User: How does a nanobody grip a surface where helices and strands mix charged side chains with greasy ones? The target is an antibiotic biosynthesis monooxygenase family protein from Streptacidiphilus.

Target: MTAVDSAADAGLVRVLLRMEVRPGTEADFEQTWLEIGRRIAEQPANLGQQLVRSTTDPHVYFVVTDWADETSFRTFELSAPHQENRAALNRFRVAGEMTVTRLVHRLEVAS

Starting nanobody: QVQLQESGGGLVQAGGSLRLSCAASGNTFSIYYIGWYRQAPGKEREFVAAISVDGDTSYADSVKGRFTISRDNAKNTVYLQMNSLKPEDTAVYYCASDGQFYWGQGTQVTVSS

Modelled complex:
């Protein structure tokens, strides 16, 4: 197997958001996240989104969103529509933490 | 760790003005924006306005033209100038930082008719 470092992703910003979700609301949270994510995907600078769930603590989720650059992410984050999206998701959040990162390397298995 | 403290709330007649302050302290270098949010009795908390470290602003439609958000970088303080106040603006006003993870205690604004 050969791993390939993709230069096409240089400068990509990956936002890592940990969310502890109030027990008993997981299904509603997942549906709400999906609806909001579909709207976020309309942003030209959004390169992708994932919602993943911890295998050891079923109330813990991670949201991974990719953006073309940090300025585009910050402009979107500040916007009134996204502030409203955040508020809607915060109904489910017991705790959370967000980290903004920049892609350094990605190794892909060549096909 | 970031601490946020609101001030400037009070009672005002419709058509009047108030200026709210949000003073930030602690690890303020990590803050990209500060926003104002409000919650009226029996309603969900809603977005009002936000300002970034770069001075870019965002407003909810319900307050555009009446409210102005500004910042004083030297004081790590964000202001919300509220003009032409209406009874519908009555709420507890909160400030919060990036991602709405750090919140102040809230300040009551009451607009009488």
């Amino acid at each position: 197997m050969t791993a390939v470092d993709s230069a096409a992703d240089a400068g990509l910003v990956r936002v890592l958001l940990r969310m502890e979700v109030r027990p008993g609301t997981e299904a509603d949270f997942e549906q709400t996240w999906l609806e909001i994510g579909r709207r976020i995907a309309e942003q030209p600078a959004n390169l992708g989104q994932q919602l993943v769930r911890s295998t050891t603590d079923p109330h813990v989720y991670f949201v991974v969103t990719d953006w073309a650059d940090e300025t585009s992410f910050r402009t979107f984050e500040l916007s009134a529509p996204h502030q409203e999206n955040r508020a809607a998701l915060n109904r489910f959040r017991v705790a959370g933490e967000m980290t903004v990162t920049r892609l350094v390397h990605r190794l892909e298995v060549a096909s | 760790q970031v601490q946020l403290q609101e001030s400037g709330g009070g009672l005002v007649q419709a058509g009047g003005s108030l200026r709210l302050s949000c003073a930030a302290s602690g690890n303020t270098f990590s803050i990209y924006y500060i926003g104002w949010y409000r919650q009226a009795p029996g309603k969900e908390r809603e977005f009002v306005a936000a300002i970034s470290v770069d001075g870019d602003t965002s407003y909810a439609d319900s307050v555009k033209g009446r409210f102005t958000i500004s910042r004083d970088n030297a004081k790590n303080t964000v202001y919300l100038q509220m003009n032409s106040l209406k009874p519908e603006d009555t709420a507890v006003y909160y400030c919060a930082s990036d991602g709405q993870f750090y919140w102040g205690q809230g300040t009551q604004v009451t607009v009488s008719s």

Advisor: It has to cover the greasy patches without stranding a charge. All structures and changes in binding here are predicted, not measured. Numbering runs sequentially along each chain, following no antibody scheme. Each candidate carries substitutions in the binder and is compared with the parent sequence, the best so far.

User: Is it true that Tyr32 to Asn, in CDR1, would leave binding unaffected?

Advisor: No, predicted binding drops. Tyr32 rests against target Arg74, and the candidate has no reliable placement. Asparagine may offer the arginine too little surface.

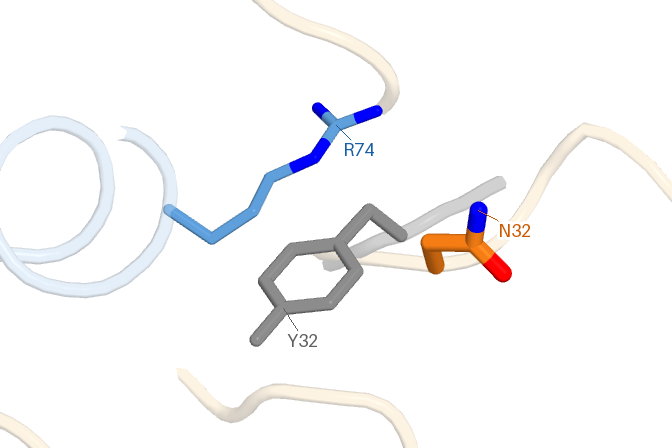
Tyr32 to Asn overlaid on the parent's pose near Arg74, with the old side chain gray, the new orange and the target blue. Dashes in these pictures mark polar contacts in a single prediction; the text follows the consensus of the predictions, so the two can differ.

User: Is it worth synthesizing Ser52 to Asn in CDR2, with Asp98 to Asn, Gly99 to Asp and Gln100 to Asp in CDR3?

Advisor: Likely yes; predicted binding improves. Position 52 stays against target Leu78, while Asn98 trades a faint contact with target Arg74 for target Met98. Asp99 keeps glycine's backbone hydrogen bond to target Arg93 and adds a salt bridge there. Asp100 gives up hydrogen bonds to target Gln83 and Arg93 but pairs with target Arg86. Matching charges plausibly helps, though no substitution is isolated. This becomes the parent sequence.

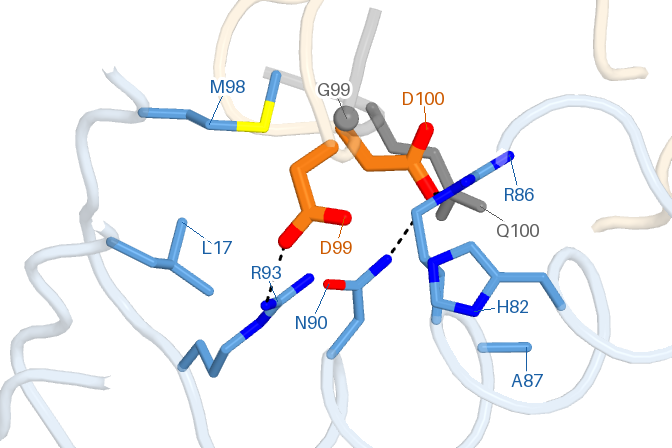
Gly99 to Asp and Gln100 to Asp, with target Arg86, Asn90 and Arg93.

User: True or false: Val53 to Ile with Thr57 to Tyr, both in CDR2, weakens binding.

Advisor: False, it is predicted to strengthen, and both carry forward. Ile53 loses valine's contact with target Arg74, and position 57 still only grazes target Leu78. Binder Asp99 gains contact with target Met98, but the local contacts don't explain the improvement.

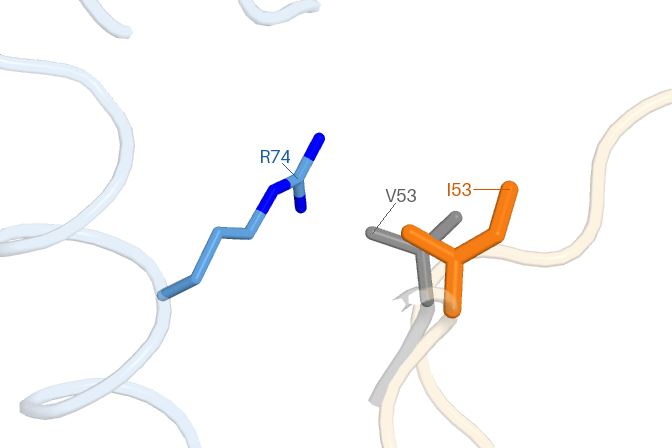
Val53 to Ile beside target Arg74.

User: I only have budget for improvements. Does Asn52 to Glu with Tyr57 to Met qualify?

Advisor: It doesn't; predicted binding falls sharply. Both original residues merely brush the target helix around Leu78, yet the candidate finds no dependable pose. Such light contacts leave the cause unclear.

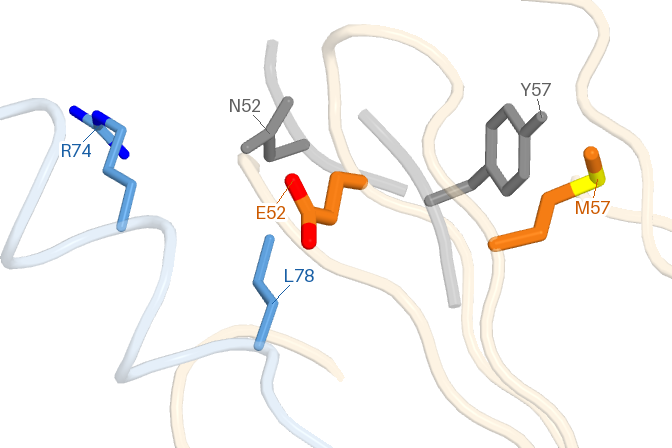
Asn52 to Glu and Tyr57 to Met, near target Arg74 and Leu78.

User: Give me a call on Tyr33 to Phe, in CDR1, with Asn52 to Asp: keep, cut or indifferent?

Advisor: Cut; modelled binding worsens. Phe33 still meets target Glu77 and Leu78 but lacks the hydroxyl that bonded to target Arg86. Asp52 gains a salt bridge to target Arg74, while binder Asn98 loses its hydrogen bonds. The new charge pair apparently doesn't cover the losses.

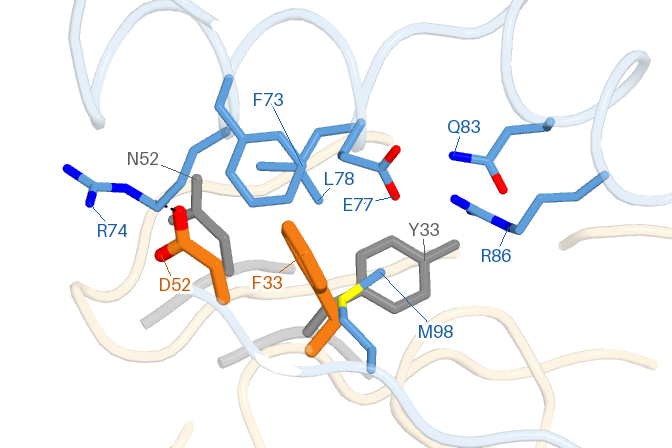
Tyr33 to Phe and Asn52 to Asp, with target Arg74, Leu78 and Arg86.

User: Would Tyr32 to Glu, Ser58 to Gly, Asp99 to Met and Asp100 to Glu together leave binding unaffected?

Advisor: No, predicted binding drops steeply, with no trustworthy pose. The candidate removes the ring against target Arg74, the hydroxyl bonded to target Leu78's backbone and the charge facing target Arg93, and lengthens the acid facing target Arg86. Any of these could contribute.

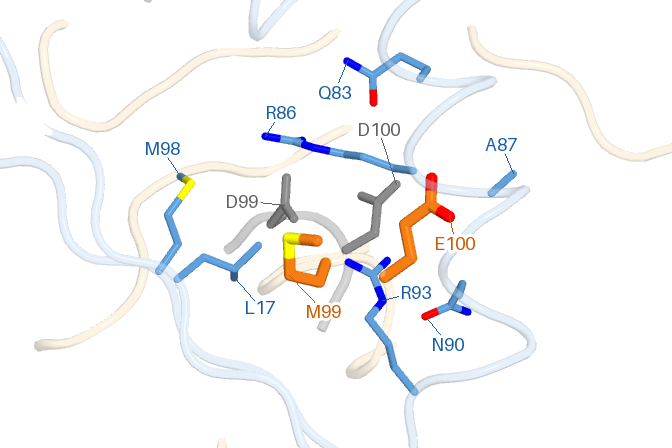
Asp99 to Met and Asp100 to Glu, near target Arg86 and Arg93.

User: Is a candidate with Tyr32 to Val, Tyr33 to Arg, Asn52 to Asp and Asn98 to Gly worth making?

Advisor: No, it is predicted to bind worse. Val32 still touches target Arg74, and Asp52 meets target Leu78. But Arg33 puts positive charge beside target Arg86, and Gly98 loses the hydrogen bonds to target Glu97 and Met98. Both are plausible costs.

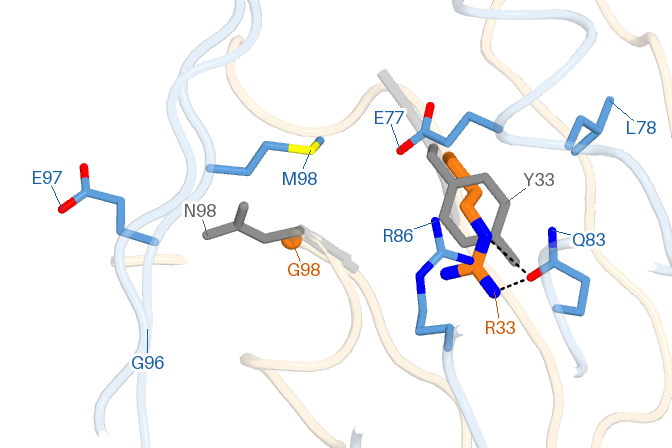
Tyr33 to Arg and Asn98 to Gly, with target Arg86, Glu97 and Met98.

User: True or false: Ile34 to Val, in CDR1, weakens binding.

Advisor: False; predicted binding barely shifts. Neither side chain holds a lasting contact with the target, so one carbon fewer probably matters little. The parent sequence keeps Ile34.

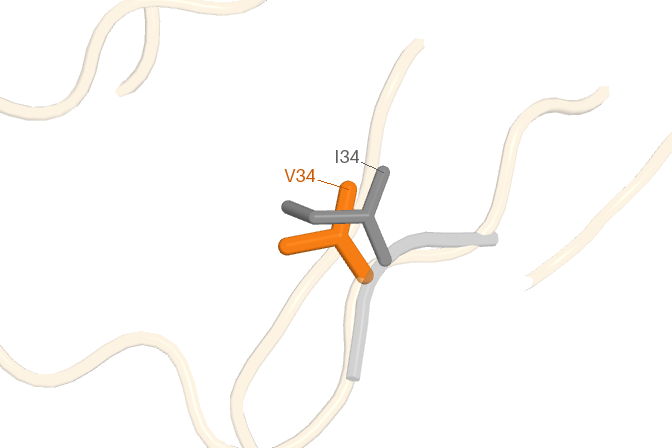
Ile34 to Val, with no target residue close enough to draw.

User: Does Asn52 to Ser with Asp99 to Gly earn a place in my budget?

Advisor: It doesn't; computed binding goes down. Ser52 only skims target Leu78. Gly99 loses the salt bridge to target Arg93 and the contacts with target Leu17, Arg86 and Met98, and the binder shifts position. That suggests the aspartate anchors CDR3.

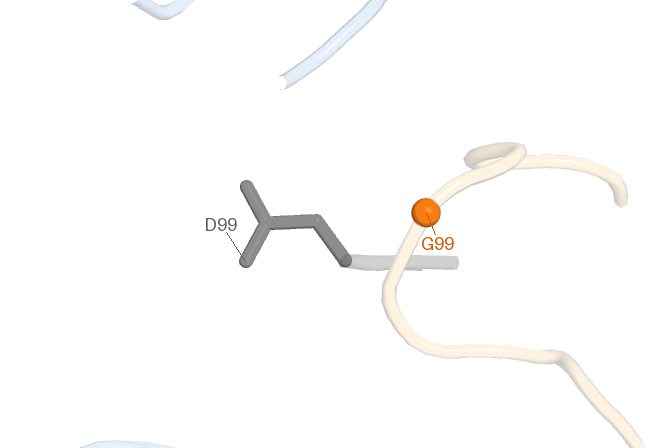
Asp99 to Gly, with the old binder overlaid on the new pose and no target residue near enough to draw.

User: Keep, cut or indifferent on Asn98 to Thr?

Advisor: Cut; predicted binding is far worse. Asparagine hydrogen bonds to target Glu97 and the backbone of target Met98, whereas threonine just leans on the methionine. Its shorter, branched side chain presumably cannot reach the strand's polar groups as the amide does.

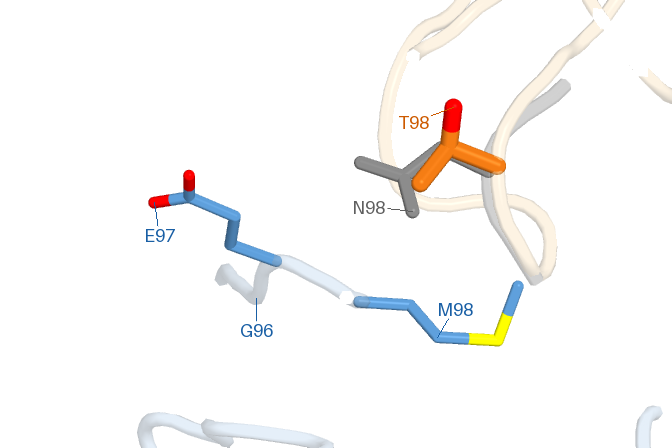
Asn98 to Thr beside target Gly96, Glu97 and Met98.

User: Is it true that Ser58 to Leu, in CDR2, would leave binding unaffected?

Advisor: No, predicted binding rises. Serine's hydrogen bond to the backbone of target Leu78 gives way to leucine nestling against target Leu78, Ala80 and Gln83. Covering this largely nonpolar patch seems worth more than that bond. Leu58 joins the parent sequence.

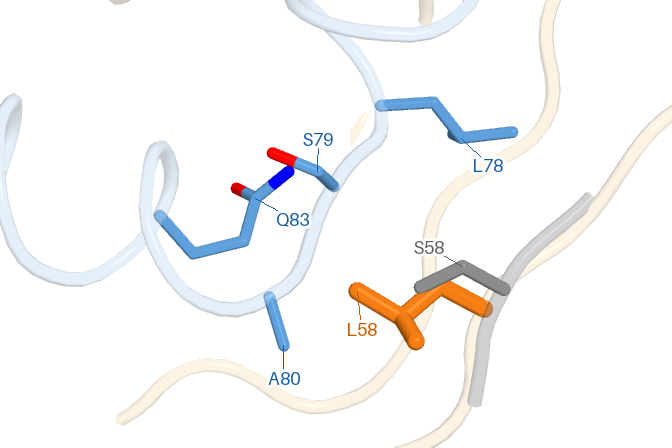
Ser58 to Leu with target Leu78, Ala80 and Gln83.

User: Should I synthesize Tyr32 to Arg, Asn52 to Leu, Asp56 to Gly and Asn98 to Tyr together?

Advisor: No, expect much weaker binding; no convincing pose emerges. Arg32 could repel target Arg74, and Tyr98 discards the amide bonded to target Met98. Positions 52 and 56 had only glancing contacts. The blame can't be divided.

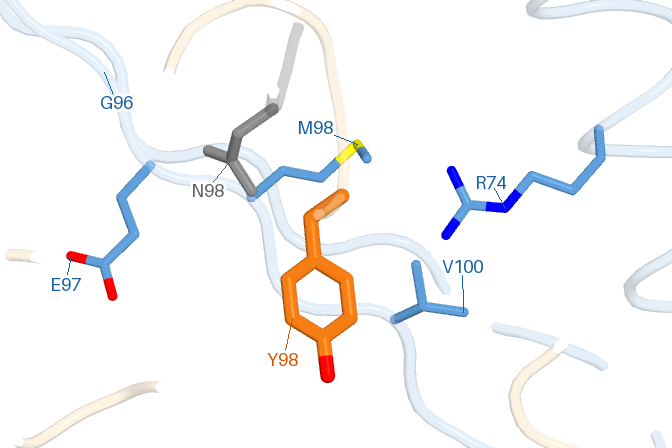
Asn98 to Tyr near target Glu97, Met98 and Val100.

User: True or false: Asn98 to Lys with Tyr102 to Leu, both in CDR3, weakens binding.

Advisor: True, and the predicted loss is large. Asn98 bonded to target Met98's backbone and Tyr102 to target Glu97. Neither replacement stays in contact, and the pose moves. Even with that glutamate nearby, lysine finds no partner.

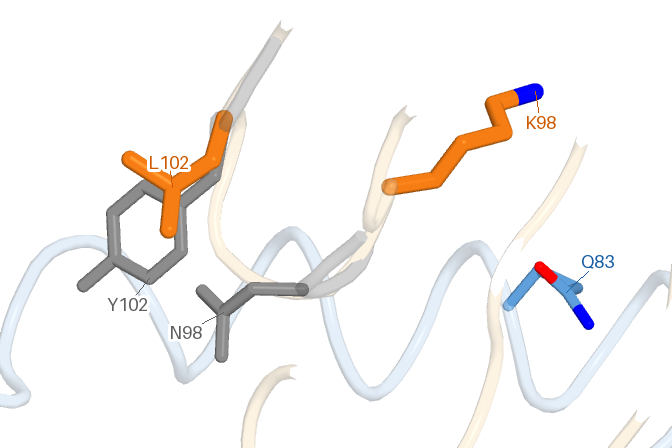
Asn98 to Lys and Tyr102 to Leu, with the old binder overlaid on the new pose and target Gln83 drawn.

User: Does Leu58 to Ile with Phe101 to Val, in CDR3, qualify for my budget?

Advisor: It doesn't; predicted binding falls a long way. Ile58 loses target Gln83. Phe101 spread across target Leu17, Arg93, Ala95, Gly96 and Glu97, but valine reaches only the last two, probably leaving the strand surface poorly covered.

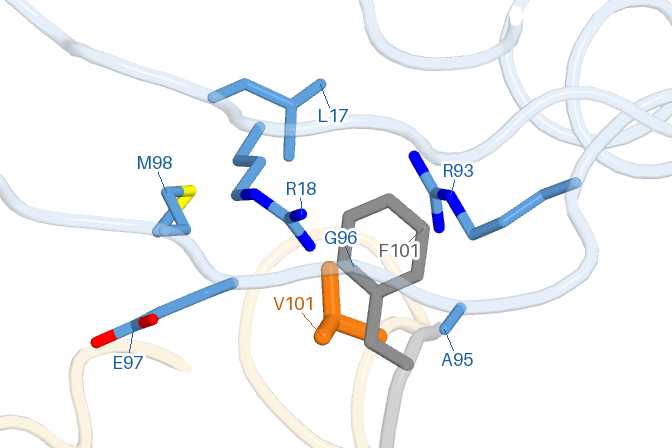
Phe101 to Val with target Leu17, Arg93, Gly96 and Glu97.

User: What's your call on Asp99 to Gln?

Advisor: Cut; modelled binding is much worse. Glutamine keeps only the contact with target Arg86, losing target Leu17, Met98 and both bonds to Arg93. The site appears to need a short, negative side chain.

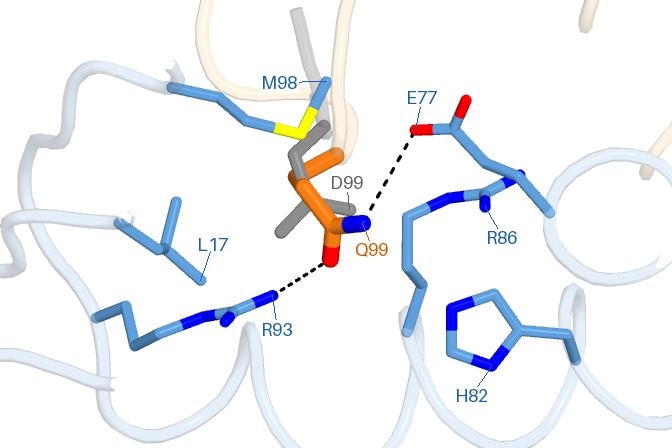
Asp99 to Gln with target Leu17, Arg86, Arg93 and Met98.

User: Would Asn52 to Asp with Phe101 to Leu leave binding unaffected?

Advisor: No, predicted binding drops heavily. Asp52 touches target Leu78 without forming a salt bridge. Leu101 keeps most of the ring's neighbors, but binder Asn98 lets go of target Met98. The flat ring may help seat CDR3, though Asp52 could share the blame.

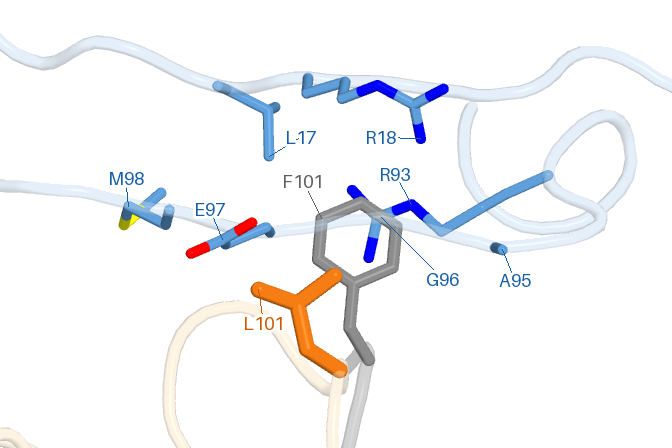
Phe101 to Leu with target Leu17, Arg93, Glu97 and Met98.

User: Which design comes out best, and what does this target want?

Advisor: The Leu58 candidate, which also carries Asn52, Ile53, Tyr57, Asn98, Asp99 and Asp100. It is predicted to bind far better than the start, with moderate confidence in its interface.

Its sequence: QVQLQESGGGLVQAGGSLRLSCAASGNTFSIYYIGWYRQAPGKEREFVAAINIDGDYLYADSVKGRFTISRDNAKNTVYLQMNSLKPEDTAVYYCASNDDFYWGQGTQVTVSS

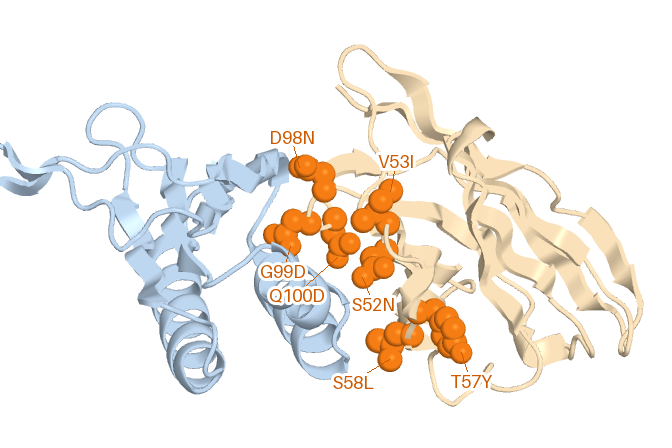
The final complex, target pale blue and binder pale orange, with side chains that differ from the start as orange spheres.

The predictions favor a CDR3 with a small amide at 98 for target Met98's backbone, and aspartates at 99 and 100 for target Arg93 and Arg86. Along the helices, they favor leucine at 58 over target Leu78 and Ala80, and tyrosine at 32 against target Arg74. Tyr33 bonding to target Gln83 and Arg86, Phe101 across the strands and Tyr102 bonding to target Glu97 also look worth keeping, though each was changed only alongside other positions.

They argue against neutralizing position 99, replacing the amide at 98 or shrinking the aromatic rings. More tentatively, they disfavor an acid at 52 and positive charge beside the target's arginines.